Student: The target is a polymerase nucleotidyl transferase domain-containing protein from unclassified Bacteroidales: MVSEYCIRILNENLPVMKEKYGVTGLCLYGSTARGDNNEDSDVDILVDMPPKIFLMSGLKNFLEQILCTSVDLVRRHSHLSAKFLNQISRDGIKIL

The starting binder is a nanobody: EVQLVESGGGLVQAGGSLRLSCVASGITISGRQMAWYRQPPGNERDWVATIVRELILYADSVKGRFTVSRDNAKNTLYLQMNSLEPEDTATYYCWDAPRGIWGQGTLVTVSS

In silico complex, binder last:
């Protein structure tokens, strides 16, 4: 089951993520995107944003606050494996 | 090569209805994640609705008034807008998630 809650909350907070954290892309992946998550699952998010540690830490905290759960935040970069990116292209839910 | 063309916008009185169309080319919309956004005059684009797999989700401001559907045979995504209010005035955009492609938009003006 795809997480309706996560999709709604992420879409409603796009302006803040774009303006405050420089987000230019955002994709939900993993068990939450496939709909096979449970209460112990992290919410896996792939993000396009500047490679600045303070922005990433701030965004992770913000996401955990609005989603009320643990977030595994990965920034898109050139060293991500093709296998990983292919799975996201296949199973991911793009928010931005 | 991927193009989205919105149509159906116009001037309508408050309380009225409009149906927007988004005709897609270069992609097949069946089962595809797509969305509607709107940009009120002088403001940022706001999320309106998303269709993903078996789910259709709406922003709180339009829930119960707007309905998303698609016609796979015509490769067209629809936004049925009922009980329109002046605050619904905006340029409405169709968005294709996998490619990140926007249409050029269609203007909806709701007069009081």
């Amino acid at each position: 089951m795809v997480s309706e809650y996560c999709i709604r909350i992420l879409n409603e907070n796009l302006p803040v993520m774009k303006e405050k954290y420089g987000v230019t892309g955002l994709c939900l992946y993993g068990s939450t995107a496939r709909g096979d998550n449970n209460e112990d699952s992290d919410v896996d998010i792939l993000v396009d944003m500047p490679p600045k540690i303070f922005l990433m830490s701030g965004l992770k905290n913000f996401l955990e606050q609005i989603l009320c759960t643990s977030v595994d935040l990965v920034r898109r970069h050139s060293h991500l494996s093709a296998k990983f990116l292919n799975q996201i292209s296949r199973d991911g839910i793009k928010i931005l | 090569e991927v193009q989205l063309v919105e149509s159906g916008g116009g001037l309508v009185q408050a309380g009225g209805s409009l149906r927007l169309s988004c005709v897609a080319s270069g992609i097949t919309i069946s089962g595809r994640q797509m969305a509607w956004y709107r940009q009120p005059p002088g403001n940022e684009r706001d999320w309106v609705a998303t269709i993903v797999r078996e789910l259709i989700l709406y922003a709180d401001s339009v829930k119960g008034r707007f309905t998303v559907s698609r016609d796979n045979a015509k490769n067209t995504l629809y936004l049925q807008m009922n009980s329109l209010e002046p605050e619904d005035t905006a340029t409405y955009y169709c968005w294709d998630a996998p490619r990140g492609i926007w249409g050029q938009g269609t203007l909806v003006t709701v007069s009081s």

Where do they meet?

Tutor: The site combines a target helix bearing E4, I7, R8, N11 and E12 with a strand running from I93 to I95, plus nearby A33 and D91. The binder is numbered sequentially, not by an antibody scheme. Its CDR2 and framework residues W47 and D60 cover the helix, while Q33 in CDR1, V52 in CDR2 and part of CDR3 meet the strand. All structures and outcomes here are a model's predictions, plausible but unverified by experiment.

Student: The first trial is G100E in CDR3, where the glycine just grazes target K94. What happens?

Tutor: Predicted binding is weaker. Glutamate could in principle pair with that lysine, but no reliable bound structure emerges, so the cause is unclear.

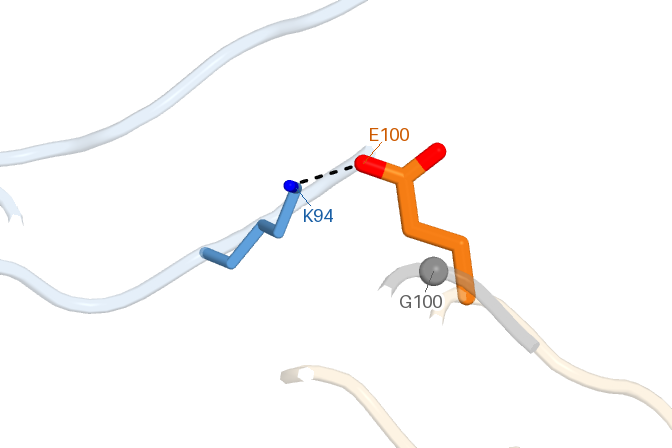
Binder G100E beside target K94, with the old side chain gray, the new one orange and target residues blue. Dashes in these pictures mark polar contacts in a single prediction; the description keeps to bonds found in a majority of the models.

Student: What about R53Q? This CDR2 arginine rests against target V2 and I93 and hydrogen-bonds to the backbone of A33 and D91.

Tutor: It scores below the current lead, with no dependable pose. Glutamine is shorter and neutral, so it probably cannot serve those backbone groups as arginine does.

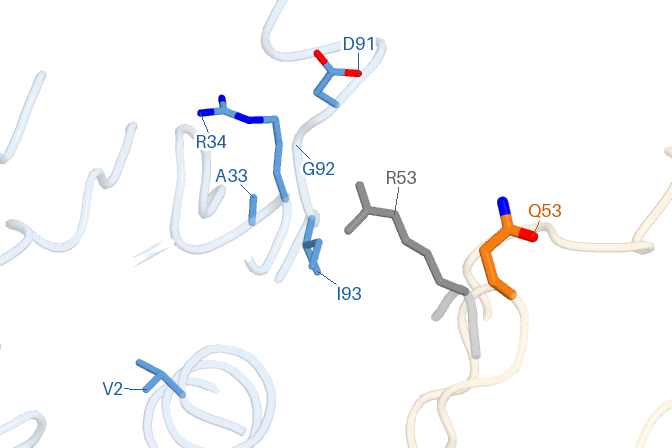
Binder R53Q among target V2, A33, D91 and I93.

Student: And I56Y, at a CDR2 position with no consistent target contact?

Tutor: Predicted binding is essentially unchanged, and the substitution is not kept. Tyrosine finds no partner either, which likely explains the indifference, although binder W95 loses its packing against target I95.

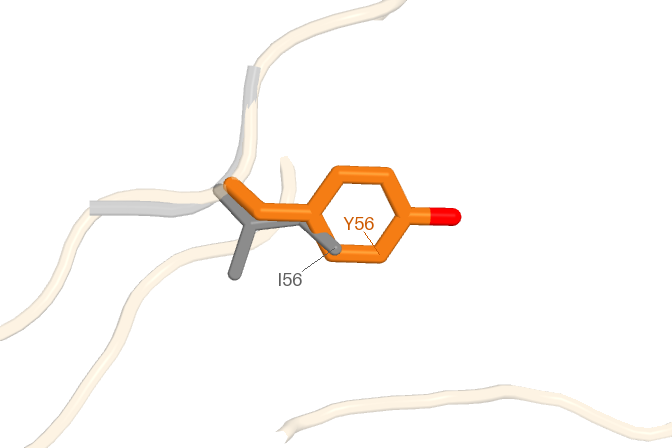
Binder I56Y, with no target residue near enough to draw.

Student: In CDR3, A97 hydrogen-bonds through its backbone to target K94. How does A97P fare?

Tutor: It is predicted to weaken binding greatly, and the binder's placement becomes uncertain. Proline restricts the backbone and lacks an amide hydrogen, which may disturb that bond in this design.

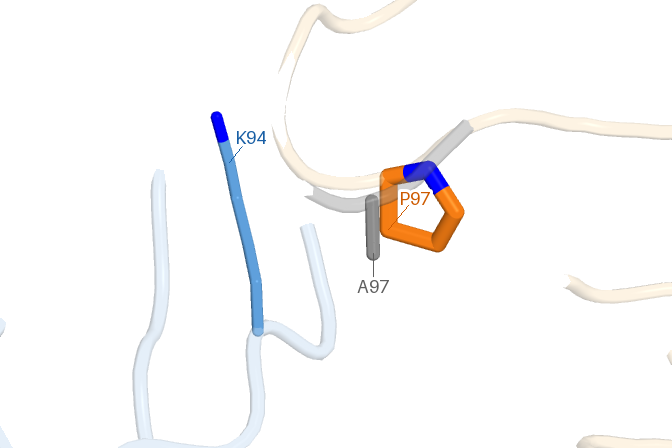
Binder A97P next to target K94.

Student: Next come V52I, L57D and G100D together. Binder V52 touches target I93, L57 lies against E4 and I7, and G100 grazes K94.

Tutor: The variant scores far below the current lead and has no reliable pose. Aspartate beside the target's acidic E4 and nonpolar I7 is a plausible liability, but its effect is not isolated.

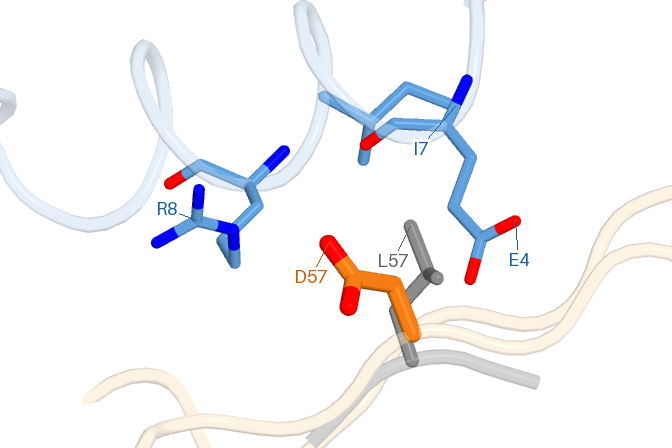
Binder L57D near target E4, I7 and R8.

Student: What of Y58R, A97Y and G100W? The backbone of binder Y58 bonds to target R8, and the other two sit by K94.

Tutor: Predicted binding is much weaker, with no trustworthy structure to inspect. Two large rings might crowd the target strand, and the arginine might repel target R8.

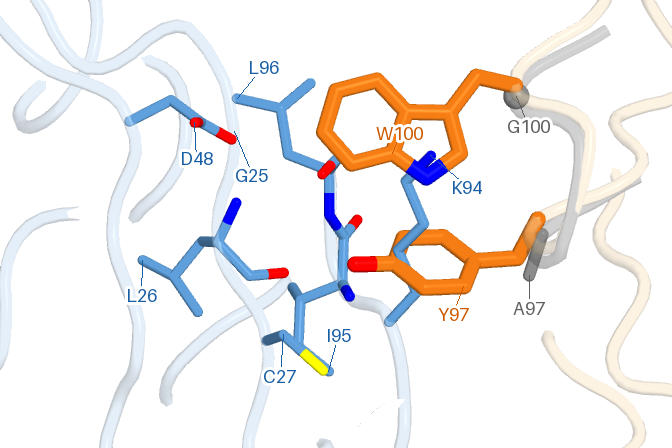
Binder A97Y and G100W laid onto the earlier pose, near target residues including K94, I95 and L96.

Student: Suppose A97P and G100E are paired, changing both the residue bonded to target K94 and the one grazing it?

Tutor: The pair scores far below the current lead. The pose is again uncertain, and the glutamate apparently does not compensate for the proline.

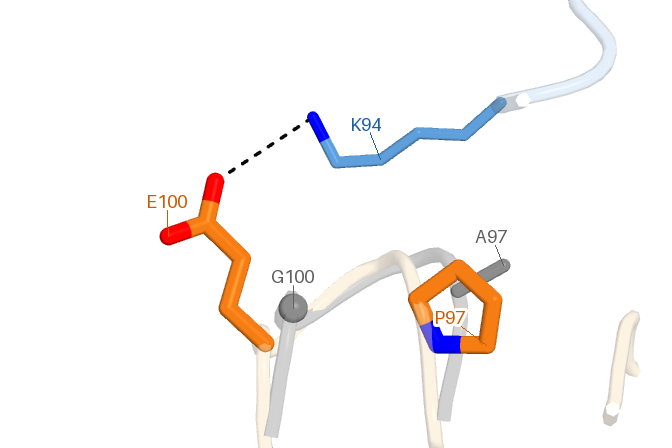
Binder G100E and A97P with target K94.

Student: How about A97L alone, at that same backbone bond to target K94?

Tutor: Predicted binding is sharply reduced, and no clear pose forms. Leucine retains the amide hydrogen, so its bulk may be the difficulty.

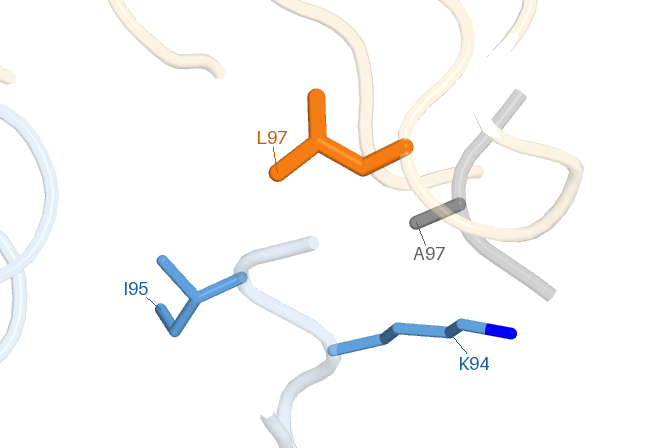
Binder A97L beside target K94 and I95.

Student: And A97Y with G100D, again replacing those two neighbours of target K94?

Tutor: Together they are predicted to weaken binding greatly. No contacts can be read reliably, though crowding by tyrosine would fit the leucine result.

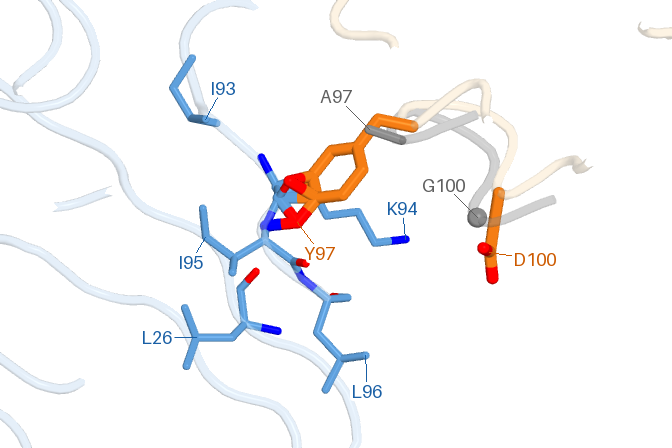
Binder A97Y and G100D near target L26 and I93 through L96.

Student: What happens with E54R and L57K in CDR2? E54 has no regular partner, while L57 touches target E4 and I7.

Tutor: This scores far below the current lead, without a settled pose. Lysine could complement target E4, but may put too much length and charge beside I7. E54R could also contribute.

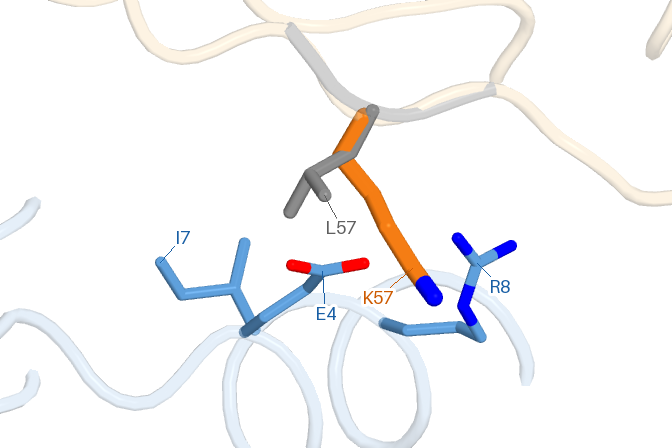
Binder L57K laid onto the earlier pose, by target E4, I7 and R8.

Student: A97G removes the methyl group from the residue bonded to target K94. What follows?

Tutor: Predicted binding is much weaker, and the placement is unreliable. Glycine may leave the loop too flexible. The starting design remains the current lead.

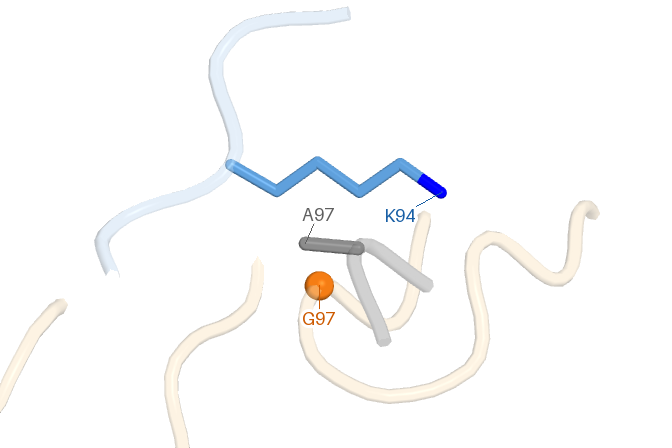
Binder A97G next to target K94.

Student: Now take L57A, A97P and G100E. The leucine lies against target E4 and I7, the alanine bonds to K94, and the glycine grazes it.

Tutor: Predicted binding is much stronger, and this becomes the current lead. Binder A57 still touches E4 and I7, while P97 and E100 both rest against K94, with E100 forming a salt bridge. Binder K63 gains a salt bridge to target E4, and binder Q33 and L55 gain packing against K94 and S3 respectively. Binder Y37 loses its bond to target N11, W47 its contact with E12, and R53 its contact with V2.

Since A97P and G100E fare badly as a pair, L57A makes the difference in this background. A smaller side chain may let the binder settle differently against the helix, bringing E100 to target K94. Whether L57A helps alone is untested.

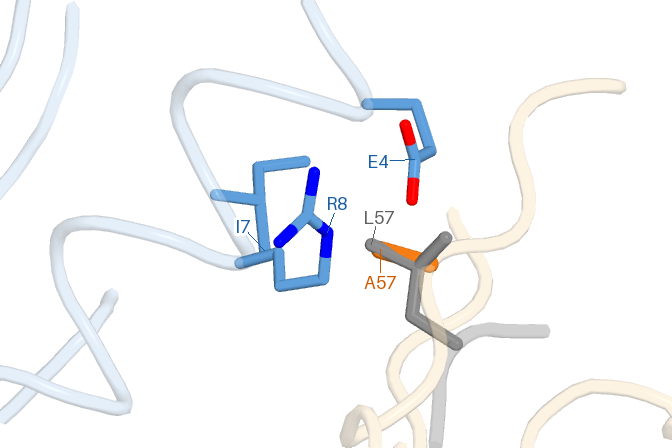
Binder L57A facing target E4, I7 and R8.

Student: From that lead, what do V52P and Y58V do? Binder V52 touches target I93, and Y58 now only brushes E4 and R8.

Tutor: Predicted binding is greatly reduced, with no dependable pose. Proline may distort CDR2 where it meets target I93, though losing the tyrosine could matter too.

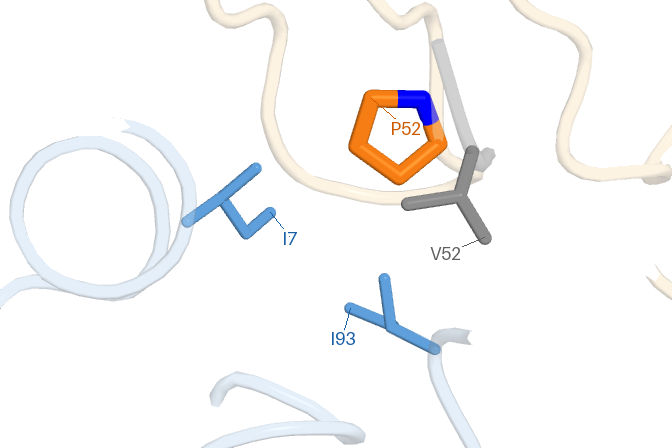
Binder V52P laid onto the earlier pose, beside target I7 and I93.

Student: And L55V with R99E? L55 in CDR2 contacts target S3, E4 and I7, while R99 in CDR3 has no consistent partner.

Tutor: The pair scores above the current lead, and both are carried forward. Binder V55 keeps S3 and E4, binder T50 now meets I7, and E99 stays unengaged. The salt bridges from binder D60 to target R8 and from binder K63 to target E4 drop out. A smaller residue may again suit the helix, but the charge reversal could also contribute.

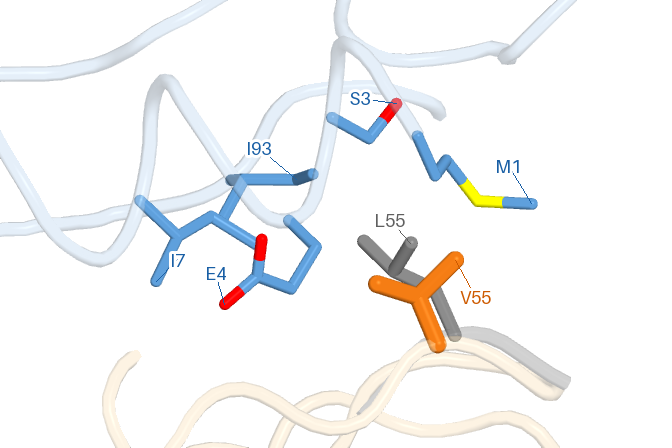
Binder L55V among target M1, S3, E4, I7 and I93.

Student: What about W95Y in CDR3? In the current lead, the tryptophan only skims target I95.

Tutor: Predicted binding is improved, making this the current lead. Y95 has no consistent target contact and binder P97 loses its packing against K94, but the salt bridges from binder D60 and K63 return. The benefit seems indirect, perhaps because a smaller ring lets the binder seat better.

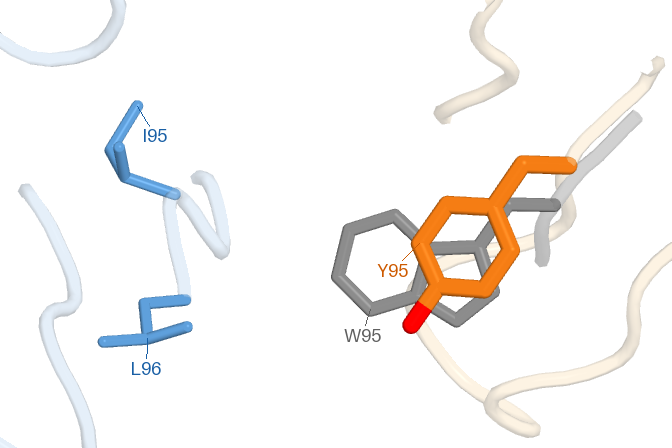
Binder W95Y near target I95 and L96.

Student: Next are V55K and A57F. Both old residues touch target E4, and A57 also touches I7.

Tutor: The variant scores far below the current lead, and the pose shifts. Binder K55 merely brushes target R34, while F57 spreads across S3, E4, I7 and I93. Binder Y37 and W47 gain helix contacts, but T50 leaves target I7, R53 loses its bond to A33, and D60 loses its bridge to R8. The ring may push the binder out of position, although the lysine could share responsibility.

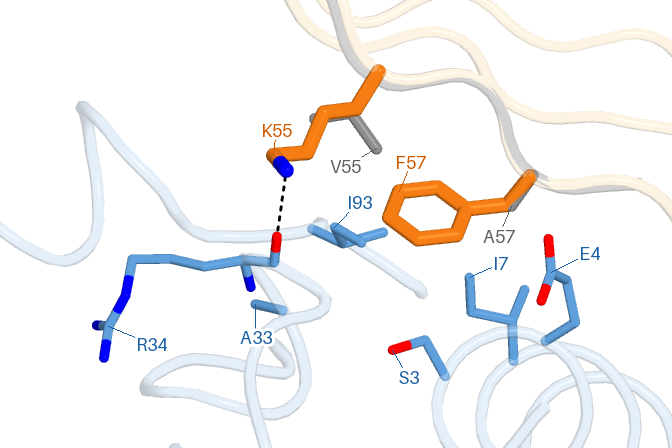
A57F and V55K, with the old binder laid onto the new pose, near target residues including E4, I7, R34 and I93.

Student: What if A57F comes with T50P? Binder T50 and A57 both lie against target I7, with A57 also meeting E4.

Tutor: Predicted binding is again much weaker, this time without a reliable pose. Bulk at binder position 57 is a recurring suspect, but proline could also disrupt the start of CDR2.

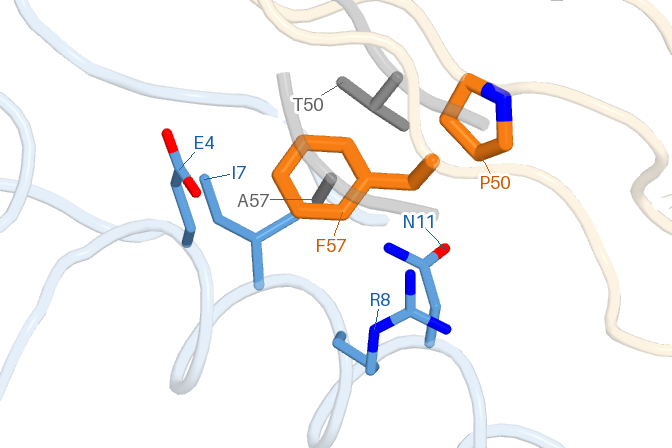
Binder A57F and T50P by target E4, I7, R8 and N11.

Student: How do T50K, R53K and Y58E fare? Binder T50 touches target I7, R53 bonds to the backbone of A33, and Y58 grazes R8.

Tutor: They are predicted to weaken binding greatly. Binder K50 keeps I7 and bonds to the backbone of target K94, K53 has no stable partner, and E58 brushes E4, R8 and E12. Binder Q33 gains a bond to target G92, V55 meets M1, and A57 trades E4 for R8. Losing the arginine's hydrogen bonding may outweigh the gains, consistent with R53Q, but no substitution is isolated here.

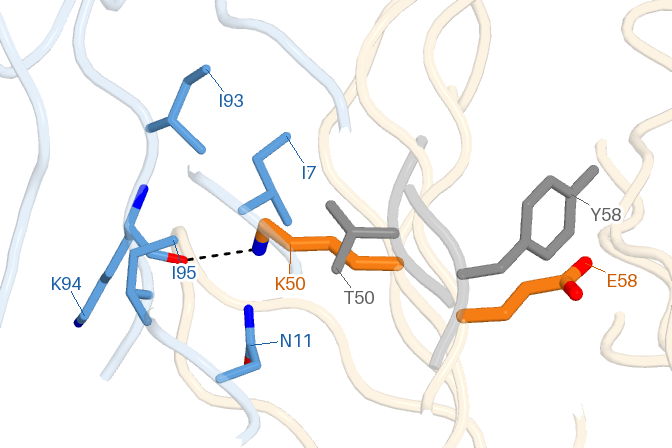
Binder T50K and Y58E with target I7, N11 and I93 through I95.

Student: Which design comes out best overall?

Tutor: The one carrying L55V, L57A, W95Y, A97P, R99E and G100E. Its predicted binding is much stronger than the starting design's, and its interface is modelled with confidence.

Its sequence is: EVQLVESGGGLVQAGGSLRLSCVASGITISGRQMAWYRQPPGNERDWVATIVREVIAYADSVKGRFTVSRDNAKNTLYLQMNSLEPEDTATYYCYDPPEEIWGQGTLVTVSS

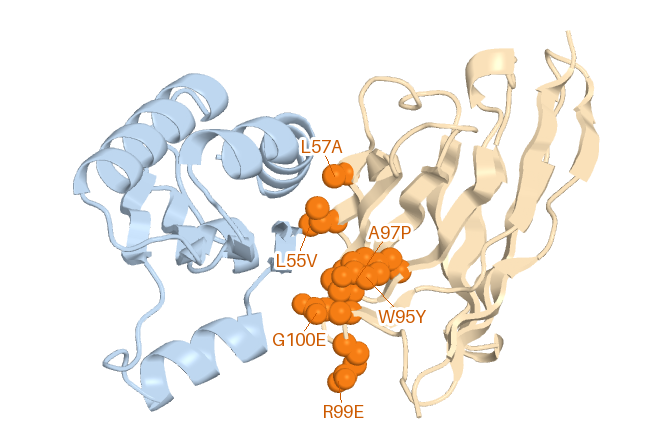
The whole final complex, with the target pale blue, the binder pale orange and side chains that differ from the start as orange spheres.

Student: So what does this target want from a binder?

Tutor: Along the target helix, the predictions favor compact side chains: binder A57 against E4 and I7, V55 against E4, and T50 against I7. In the framework, aromatic W47 covers target R8, N11 and E12, while acidic D60 and basic K63 pair with R8 and E4. At the target strand, they favor binder Q33 bonding to the backbone of K94, nonpolar V52 on I93, and acidic E100 pairing with K94. They also favor arginine at binder position 53, reaching the backbone of target A33, and tyrosine over tryptophan at 95.

The predictions disfavor replacing binder R53, and putting leucine or glycine at 97 in the starting design. Charged or aromatic residues at 57 and prolines at 50 or 52 also look risky, though they appear only in combinations. Context matters as well, since binder P97 and E100 score well only when accompanied by the small alanine at 57.